# Side-chain swaps in a minibinder against a phage head-tail connector protein

The target is a phage gp6-like head-tail connector protein from Rhodobacterales, and the sequence shown may be a single domain of it.

Target sequence: MIRPSLKVPPALPLVTLEELKVNARIGFDDDDALLQSYLNAAIAHLDGYAGILGRCLVTQTWEQGFVDWCYRLRLPFPDVASATIAYVDADGAEKSVAGSLFEIVEGPMGAEVVFKDDFSEPSLSDDAALPIKISFEAGYGAPGDVPDDITLVVTALARHWFDGQEGLPPQMVMLDKYRFVPV

The binder is a 90-residue minibinder with this starting sequence: HKKTFKEVLKELREALREYFEEEDQDGEFEILERELNAIFEMAEKAEKSDPKKMKRQVDALFIVIYALGGDASWFQEYKKELLAILDEEQ

Predicted complex (target, then binder):
């Protein structure tokens, strides 16, 4: 599967700097830039394609390329709320698939785009490396919709690095039940 | 002349922009740009009294770069150069 690309980052941060400071009982402002950077790193460590959970946290838009049609096109993440399908046809024209011609199905393998019986596979450009692109929204929703365990670990990880500690904090084990590993 | 911390950081920003734009990963670069702006702001305020803070800021930046798909080995040369400049200020 080709690496997906992030098209629209989360609109809101999972944890704000102020929320981190309250939760970690940090009453000073002198290190706000550094603390913000470790918070961003902690979120990035967990979130999205390169994150350790194999899923998106706050809802964000990704794009997945495909070489050819399949009855089921597998997406790299679970928790997909919506998708749009674009392709480059044999004449080089950019087209889209009507939303009525497919469904998004959640299963143990993650989200899939499943085409309906009346979908006829258009001819694809031979010149495009990835003539099919699916843009999709994945994640739990707003920051408040993300499981509290994950938010707690983000806070602990940011504080762990801010305190100059090596490796990862013990709270990381709380994430095991959220790991998504597609086959 | 010898490159400053800010000059190397500017080169890194441009290299990251070009890399992520060529890979069709503009969304990832938007995240990185926020982090880069924070480091530029610290560098402009002449926080030389805290080279340890600047080193930690560089470390955090590269965690974010790696997490967003910027794992090319040549980005690590920028990290080495930034850290080397900060070591000279100790």
């Amino acid at each position: 599967m080709i690496r997906p690309s992030l098209k629209v980052p989360p609109a809101l941060p999972l944890v704000t700097l102020e929320e981190l400071k309250v939760n970690a009982r940090i009453g000073f402002d002198d290190d706000d830039a550094l603390l913000q950077s470790y918070l961003n790193a902690a979120i990035a460590h967990l979130d999205g394609y390169a994150g350790i959970l194999g899923r998106c946290l706050v809802t964000q838009t990704w794009e997945q390329g495909f070489v050819d049609w399949c009855y089921r096109l597998r997406l790299p993440f679970p928790d997909v709320a919506s998708a749009t399908i674009a392709y480059v046809d044999a004449d080089g024209a950019e087209k889209s698939v009507a939303g009525s011609l497919f469904e998004i199905v959640e299963g143990p393998m993650g989200a899939e785009v499943v085409f309906k019986d009346d979908f006829s596979e258009p001819s694809l450009s031979d010149d495009a490396a990835l003539p099919i692109k699916i843009s999709f929204e994945a994640g739990y929703g707003a920051p408040g919709d993300v499981p509290d365990d994950i938010t707690l670990v983000v806070t602990a990880l940011a504080r762990h690095w801010f305190d100059g500690q090596e490796g990862l904090p013990p709270q990381m084990v709380m994430l095991d039940k959220y790991r998504f590993v597609p086959v | 002349h010898k490159k400053t911390f800010k000059e190397v950081l500017k080169e890194l920003r441009e290299a990251l922009r070009e890399y992520f734009e060529e890979e069709d990963q503009d969304g990832e670069f938007e995240i990185l740009e926020r982090e880069l702006n924070a480091i530029f702001e610290m560098a402009e305020k002449a926080e030389k009294s805290d080279p340890k803070k600047m080193k930690r800021q560089v470390d955090a930046l590269f965690i974010v770069i790696y997490a967003l798909g910027g794992d090319a080995s040549w980005f690590q040369e920028y990290k080495k150069e930034l850290l080397a400049i900060l070591d000279e200020e100790q």

The site on the target has two main parts. One is the N-terminal stretch from Arg3 to Pro10, with neighboring strand residues Trp62, Glu63 and Lys133. The other is a helical face running from Ala33 to Ala44, flanked by Trp161 and Phe162. A loop and the second helix of the binder meet the N-terminal stretch, while the second and third helices meet the helical face.

All structures and binding effects described here come from computer models, and none is an experimental measurement. Each trial makes one or more swaps in the best design so far and is compared with that design.

Trial 1. D26E, in the binder's second helix, is predicted to be about neutral. Asp26 only grazes the target's Leu6, and the longer Glu26 finds no lasting partner. Nearby, binder Asp24 loses its salt bridge to target Lys7 but also moves away from the like charge of target Glu63, changes that may offset each other. The starting design stays in place.

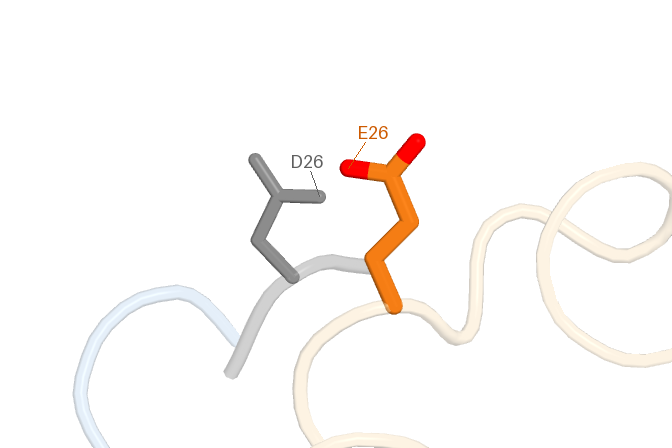
The D26E swap, with the old side chain in gray and the new one in orange; target residues are blue in the close-ups, but none is near enough to appear here. These views use one predicted model apiece and draw its polar contacts as dashes; the text counts only contacts that most of the models share.

Trial 2. Q25N in the loop, together with R56M and A67G in the third helix, gives a predicted gain. Gln25 rests against target Ser5, whereas the shorter Asn25 hydrogen-bonds to it. Met56 keeps the arginine's packing against target Leu34, Tyr38 and Phe162. It gives up hydrogen bonds to the backbone of Trp161 and Phe162, while its own backbone now bonds to Tyr38. Ala67 sits against target Ala44, and Gly67 only brushes Ala44, Ala50 and Gly51. This trial cannot divide the credit among the swaps, and all three are carried forward.

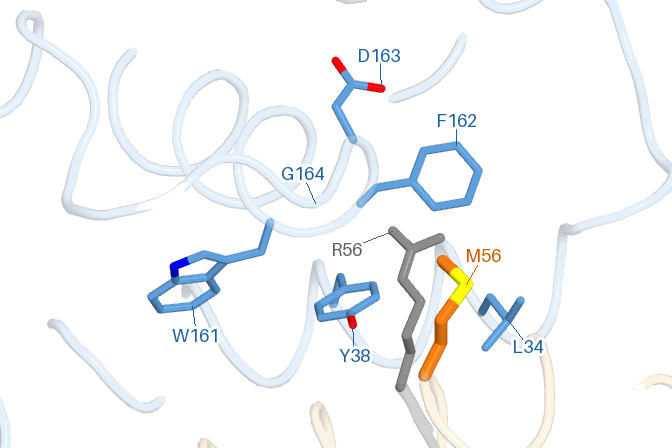
R56M beside target Leu34, Tyr38, Trp161 and Phe162.

Trial 3. The loop swap D24L brings a large predicted loss. Asp24 lies near target Glu63 and uses its backbone to hydrogen-bond with target Ser5 and Lys7. Leu24 holds no steady contact, so relieving the like-charge pairing does not pay. The binder also loses the bond from Glu28 to the backbone of target Leu6 and the packing of Ile31 on target Pro9. Since leucine has the same backbone groups, the aspartate side chain probably helps position this whole segment. Asp24 stays.

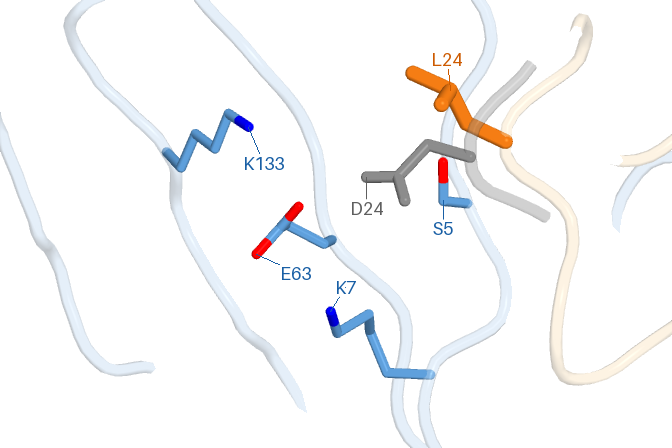
D24L with target Ser5, Lys7, Glu63 and Lys133.

Trial 4. With I31M in the second helix, predicted binding is essentially unchanged. Isoleucine and methionine both lie against the ring of target Pro9. This nonpolar contact appears to accept either a branched or an unbranched side chain, and Ile31 is retained.

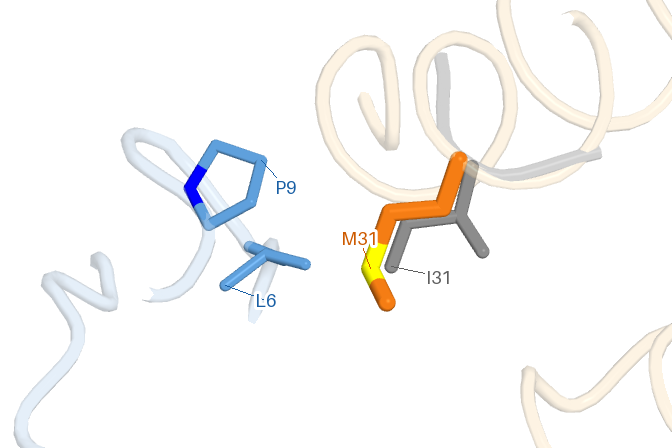
I31M next to target Leu6 and Pro9.

Trial 5. For M56F, the predicted effect is strongly negative. Met56 fits against target Leu34, Tyr38 and Phe162, but with Phe56 the model cannot place the binder reliably. An aromatic ring might seem a natural partner for these residues, yet it is broad and rigid where methionine is slender and flexible. Poor fit is a plausible cause, although there is no dependable structure to confirm it. The swap is dropped.

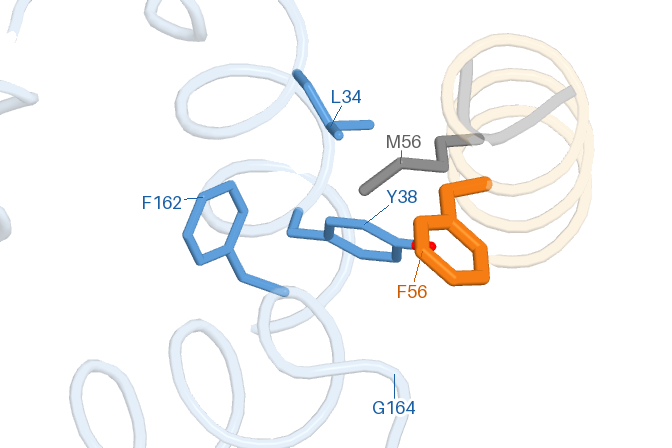
M56F among target Leu34, Tyr38, Phe162 and Gly164.

Trial 6. D59E, in the third helix, makes no appreciable difference to the prediction. Asp59 hydrogen-bonds to target Tyr38, which the longer Glu59 scarcely reaches. Elsewhere, binder Val64 gains packing on target Ala44, and binder Asp24 loses its backbone bond to target Ser5. The bond to Tyr38 thus seems dispensable or easily compensated, but Asp59 remains.

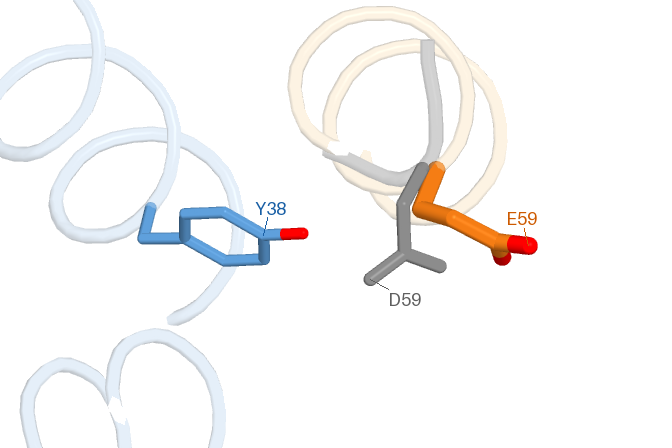
D59E beside target Tyr38.

Trial 7. E30D in the second helix is neutral in the model. Glu30 leans on target Pro9, while Asp30, one methylene shorter, has no persistent contact with the target. That touch apparently contributes little, and the best design so far is unchanged.

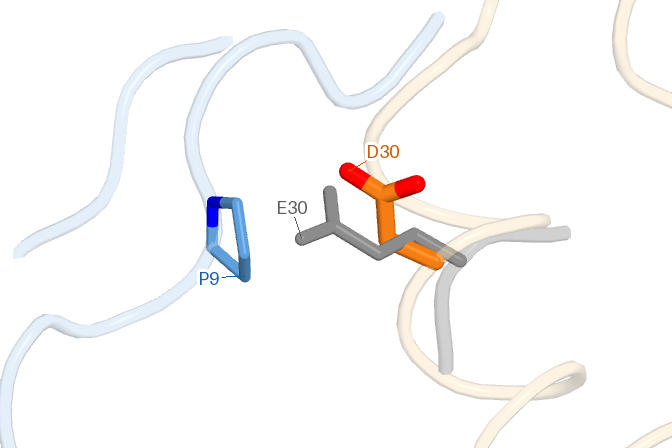
E30D near target Pro9.

Trial 8. A large predicted loss follows V64K in the third helix. Val64 packs against target Ala41, and the lysine variant has no trustworthy bound arrangement. Ala41 and nearby Ala44 offer only methyl groups, so a likely difficulty is that a positive charge is pressed against a surface with nothing to neutralize it. Lysine is not adopted.

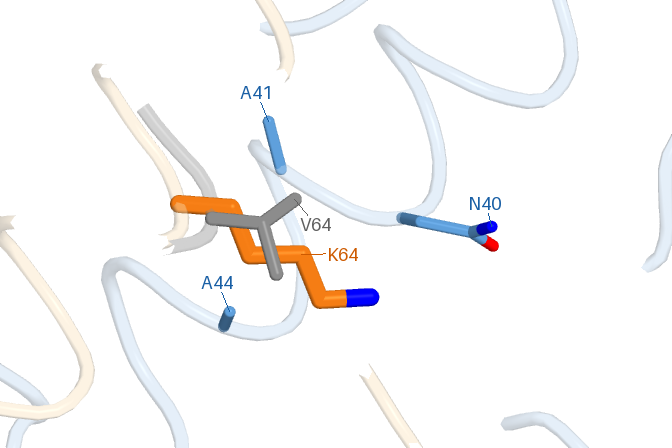
V64K facing target Asn40, Ala41 and Ala44.

Trial 9. V64Y yields neither a clear predicted gain nor a clear loss. Tyr64 extends the valine's contact with target Ala41 to Asn40 and Ala44, and binder Leu68 also settles on Ala44. However, the backbone bond between binder Gly27 and target Leu6 disappears, as does the bond from binder Glu35 to target Asn40. There is room for a large uncharged side chain here, but the added packing may come at the expense of those bonds. Val64 is kept for the next trial.

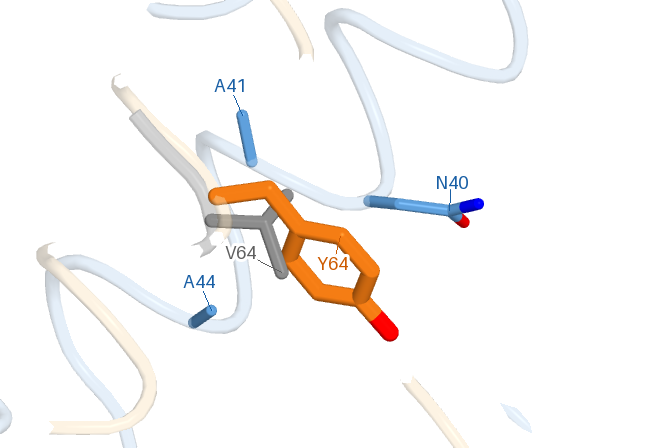
V64Y facing target Asn40, Ala41 and Ala44.

Trial 10. The predicted effect of V64Q is positive. Gln64 packs on target Asn40 as well as Ala41, and binder Leu68 again meets target Ala44. Binder Glu28 loses its bond to the backbone of target Leu6, but the bonds that tyrosine gave up are not lost. Glutamine seems to suit this spot because it reaches farther than valine without the charge of lysine or the bulk of tyrosine. Gln64 joins the best design so far.

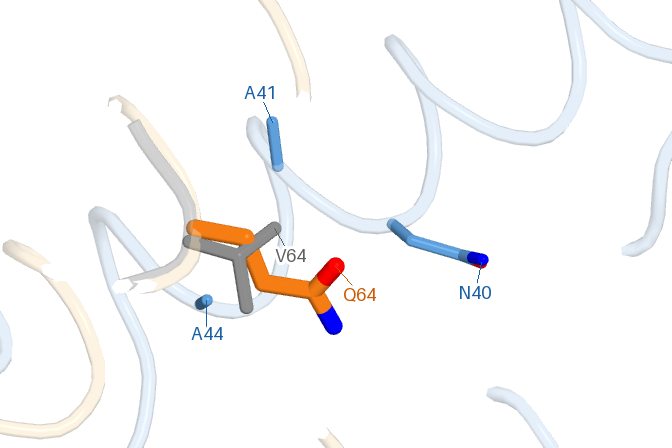
V64Q facing target Asn40, Ala41 and Ala44.

Trial 11. G67A, which restores the starting residue, produces a predicted loss. Gly67 skims target Ala44, His45, Asp47, Ala50 and Gly51, whereas Ala67 packs directly on Ala44. Alanine usually stabilizes a helix better than glycine, but here its methyl group may keep the two proteins from sitting closely together. This suggests that A67G contributed to the predicted gain in trial 2. Gly67 stays.

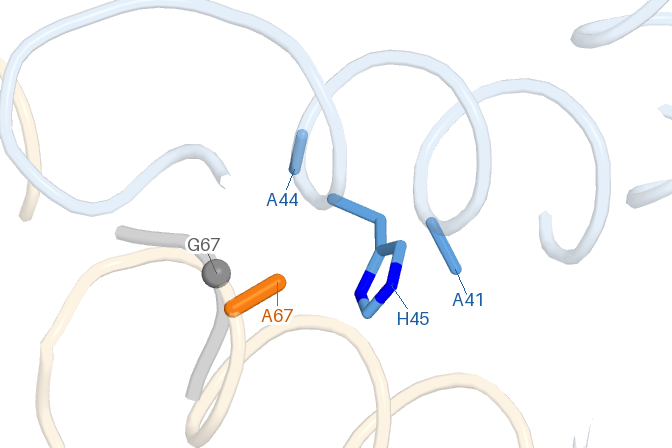
G67A opposite target Ala41, Ala44 and His45.

Trial 12. Combining E28L, I31V and M56V has a strongly negative predicted effect. Before the swaps, Glu28 forms a salt bridge with target Arg3 and packs on Leu6, Ile31 covers target Pro9, and Met56 lies against target Leu34, Tyr38 and Phe162. Afterward the binder has no reliable placement. Leucine cannot form the salt bridge, and both valines have less reach than the residues they replace. Any of these changes could be responsible, and none is kept.

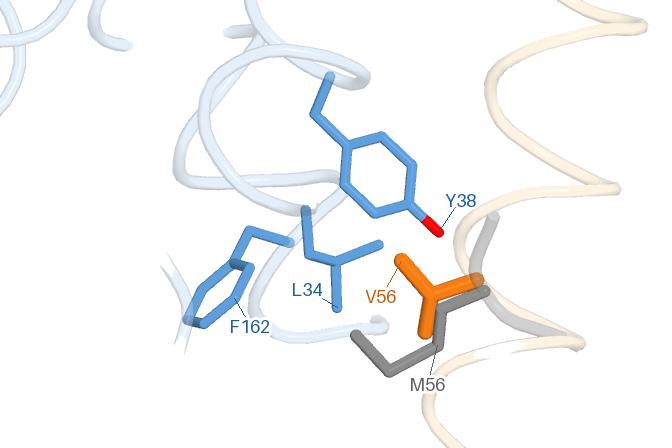
M56V with target Leu34, Tyr38 and Phe162, the variant being overlaid on the earlier design's pose.

Trial 13. N25Y in the loop leads to a predicted loss. In the best design so far, Asn25 hydrogen-bonds to target Arg3, while Tyr25 makes no sustained contact. A compact amide can probably find polar partners along the target's N-terminal stretch that a long aromatic side chain overshoots. Asn25 is retained.

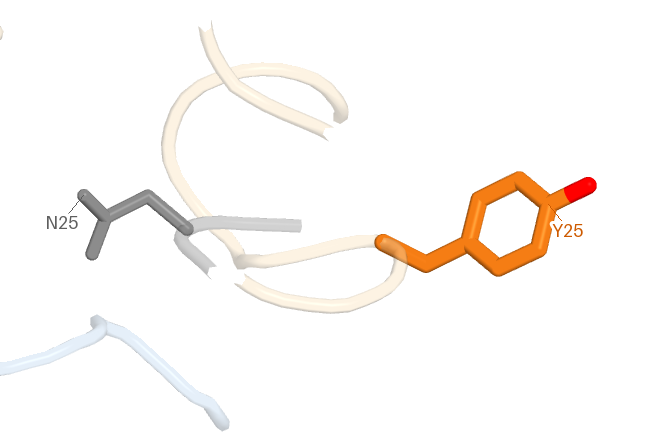
N25Y, with the old binder overlaid on the new pose and no target residue close enough to draw.

Trial 14. M56K results in a predicted gain. Like methionine, Lys56 packs on target Leu34 and Tyr38 and bonds to Tyr38 through its backbone. It trades packing on target Phe162 for a hydrogen bond to that residue's backbone. Lysine plausibly serves both needs here, with a slender hydrocarbon stem for the nonpolar surface and a charged tip for the backbone carbonyl.

Other contacts shift too, so the predicted gain may not be purely local. Binder Asp24 forms a salt bridge with target Lys133, and binder Asn25 leaves Arg3 to rest on Ser5 and bond to the backbone of Leu6. Binder Ile31 and Gln64 lose their packing on target Pro9 and Asn40, respectively. Lys56 is carried forward.

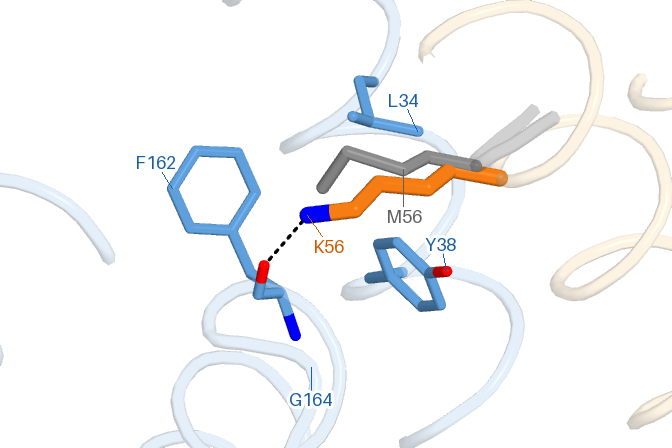
M56K among target Leu34, Tyr38, Phe162 and Gly164.

Trial 15. L61A, in the third helix, causes a large predicted loss. Neither leucine nor alanine has a steady contact with the target, so direct contacts do not explain it. Binder Ile31, Glu35 and Ile63 lose contacts with target Leu6, Asn40 and Tyr38, respectively, while binder Asn25, Gln64 and Leu68 gain contacts with Arg3, Asn40 and Ala44. Such scattered changes suggest that Leu61 supports the binder's own core and holds its helices in position. Leu61 stays.

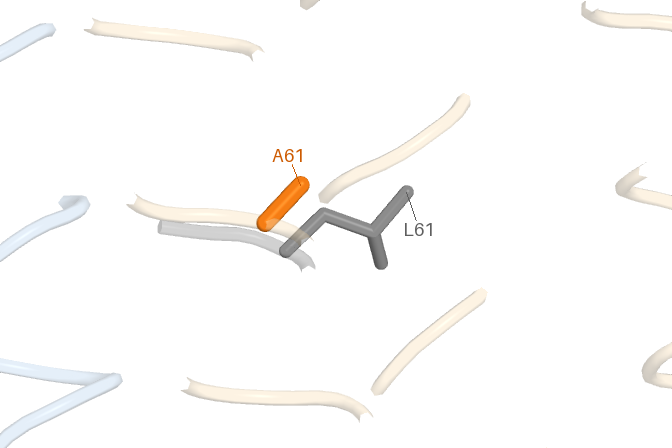
L61A, with no target residue near enough to be shown.

Trial 16. When N25Y, Q64H and L68F are made together, the predicted effect is strongly negative. Beforehand, Asn25 engages target Ser5 and the Leu6 backbone, Gln64 packs on target Ala41 and Ala44, and Leu68 just grazes target Arg3. With rings at all three positions, the model finds no convincing complex. N25Y was already unfavorable alone in trial 13, but the shares of His64 and Phe68 cannot be separated. The set is discarded.

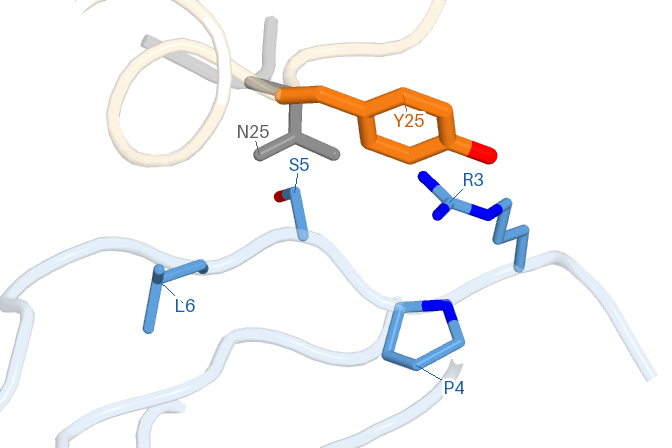
N25Y alongside target Arg3, Pro4, Ser5 and Leu6.

Trial 17. For E35N in the second helix, the predicted effect is positive. Glu35 packs on target Ser37 and hydrogen-bonds to Ser37 and Asn40. Asn35 preserves these contacts and adds a bond to the backbone of Ser37. An amide can donate hydrogen bonds as well as accept them, which probably suits this uncharged polar patch better than a carboxylate does. Binder Ile31 also regains target Pro9, and binder Lys53 packs on target Leu34. Asn35 enters the best design so far.

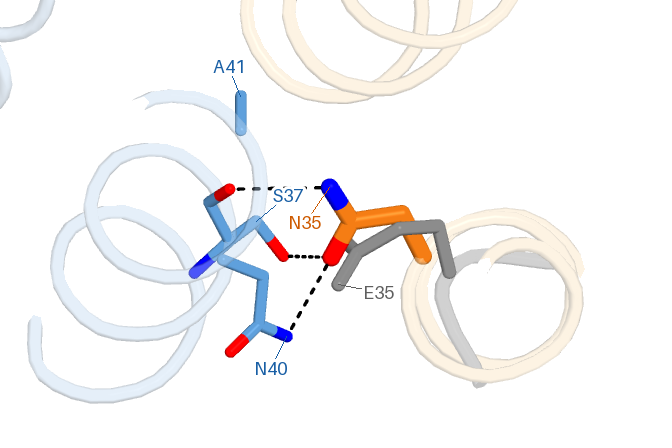
E35N beside target Ser37, Asn40 and Ala41.

Trial 18. N35D, A60K and L68G together incur a large predicted loss. Asn35 bonds to target Ser37 and Asn40, Ala60 nestles against target Ser37 and Tyr38, and Leu68 lightly touches target Arg3 and Ala50. The variant cannot be positioned with confidence. Aspartate lacks the amide's hydrogen-bond donor, lysine may be too large for the space alanine occupies, and glycine may loosen the helix. These possibilities cannot be told apart, and the swaps are not kept.

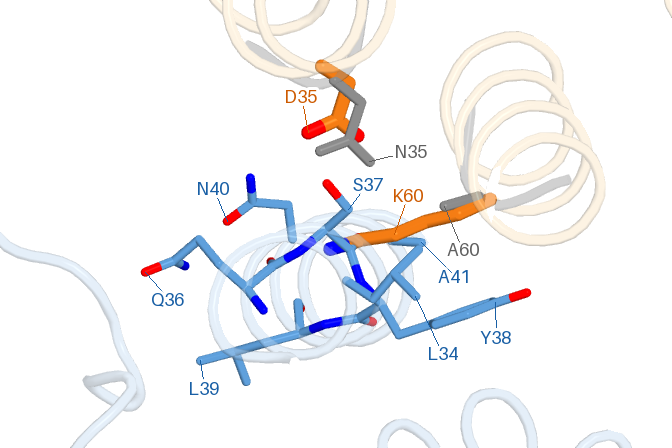
N35D and A60K with the target's Leu34 and Gln36 to Ala41, the variant being overlaid on the earlier design's pose.

The best design overall is the one from trial 17, which carries Q25N, E35N, R56K, V64Q and A67G relative to the start. It shows a large predicted gain over the starting design, and its interface is modelled with confidence.

Final sequence: HKKTFKEVLKELREALREYFEEEDNDGEFEILERNLNAIFEMAEKAEKSDPKKMKKQVDALFIQIYGLGGDASWFQEYKKELLAILDEEQ

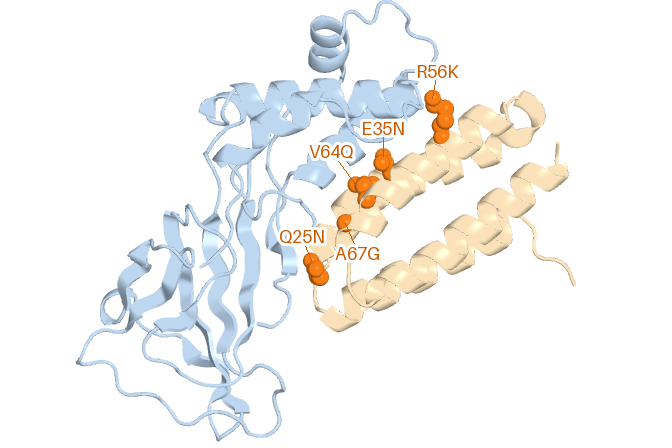
The whole final complex, with the target in pale blue, the binder in pale orange and the side chains that differ from the start as orange spheres.

Along the target's N-terminal stretch, the predictions favor a binder loop with small polar residues, Asp24 and Asn25, that hydrogen-bond with the segment from Ser5 to Lys7. Binder Gly27 pairs backbone to backbone with Leu6, and Glu28 forms a salt bridge with Arg3, although neither is tested alone. Position 31 covers target Pro9 about equally well as isoleucine or methionine.

On the helical face, the predictions favor uncharged amides at binder positions 35 and 64, with asparagine bonding to Ser37 and Asn40 and glutamine lying over Ala41 and Ala44. Position 56 does best with a long, flexible side chain that crosses Leu34 and Tyr38 and offers a hydrogen-bond donor to the Phe162 backbone. Glycine is preferred to alanine at 67, and leucine at 61 appears to support the interface from behind. Binder Lys53, Gln57, Ala60 and Ile63 complete the modelled contact surface, while positions 26, 30 and 59 tolerate either acidic residue. The swaps to avoid, according to the predictions, are leucine at 24, tyrosine at 25, phenylalanine at 56, alanine at 61 or 67, and lysine at 64.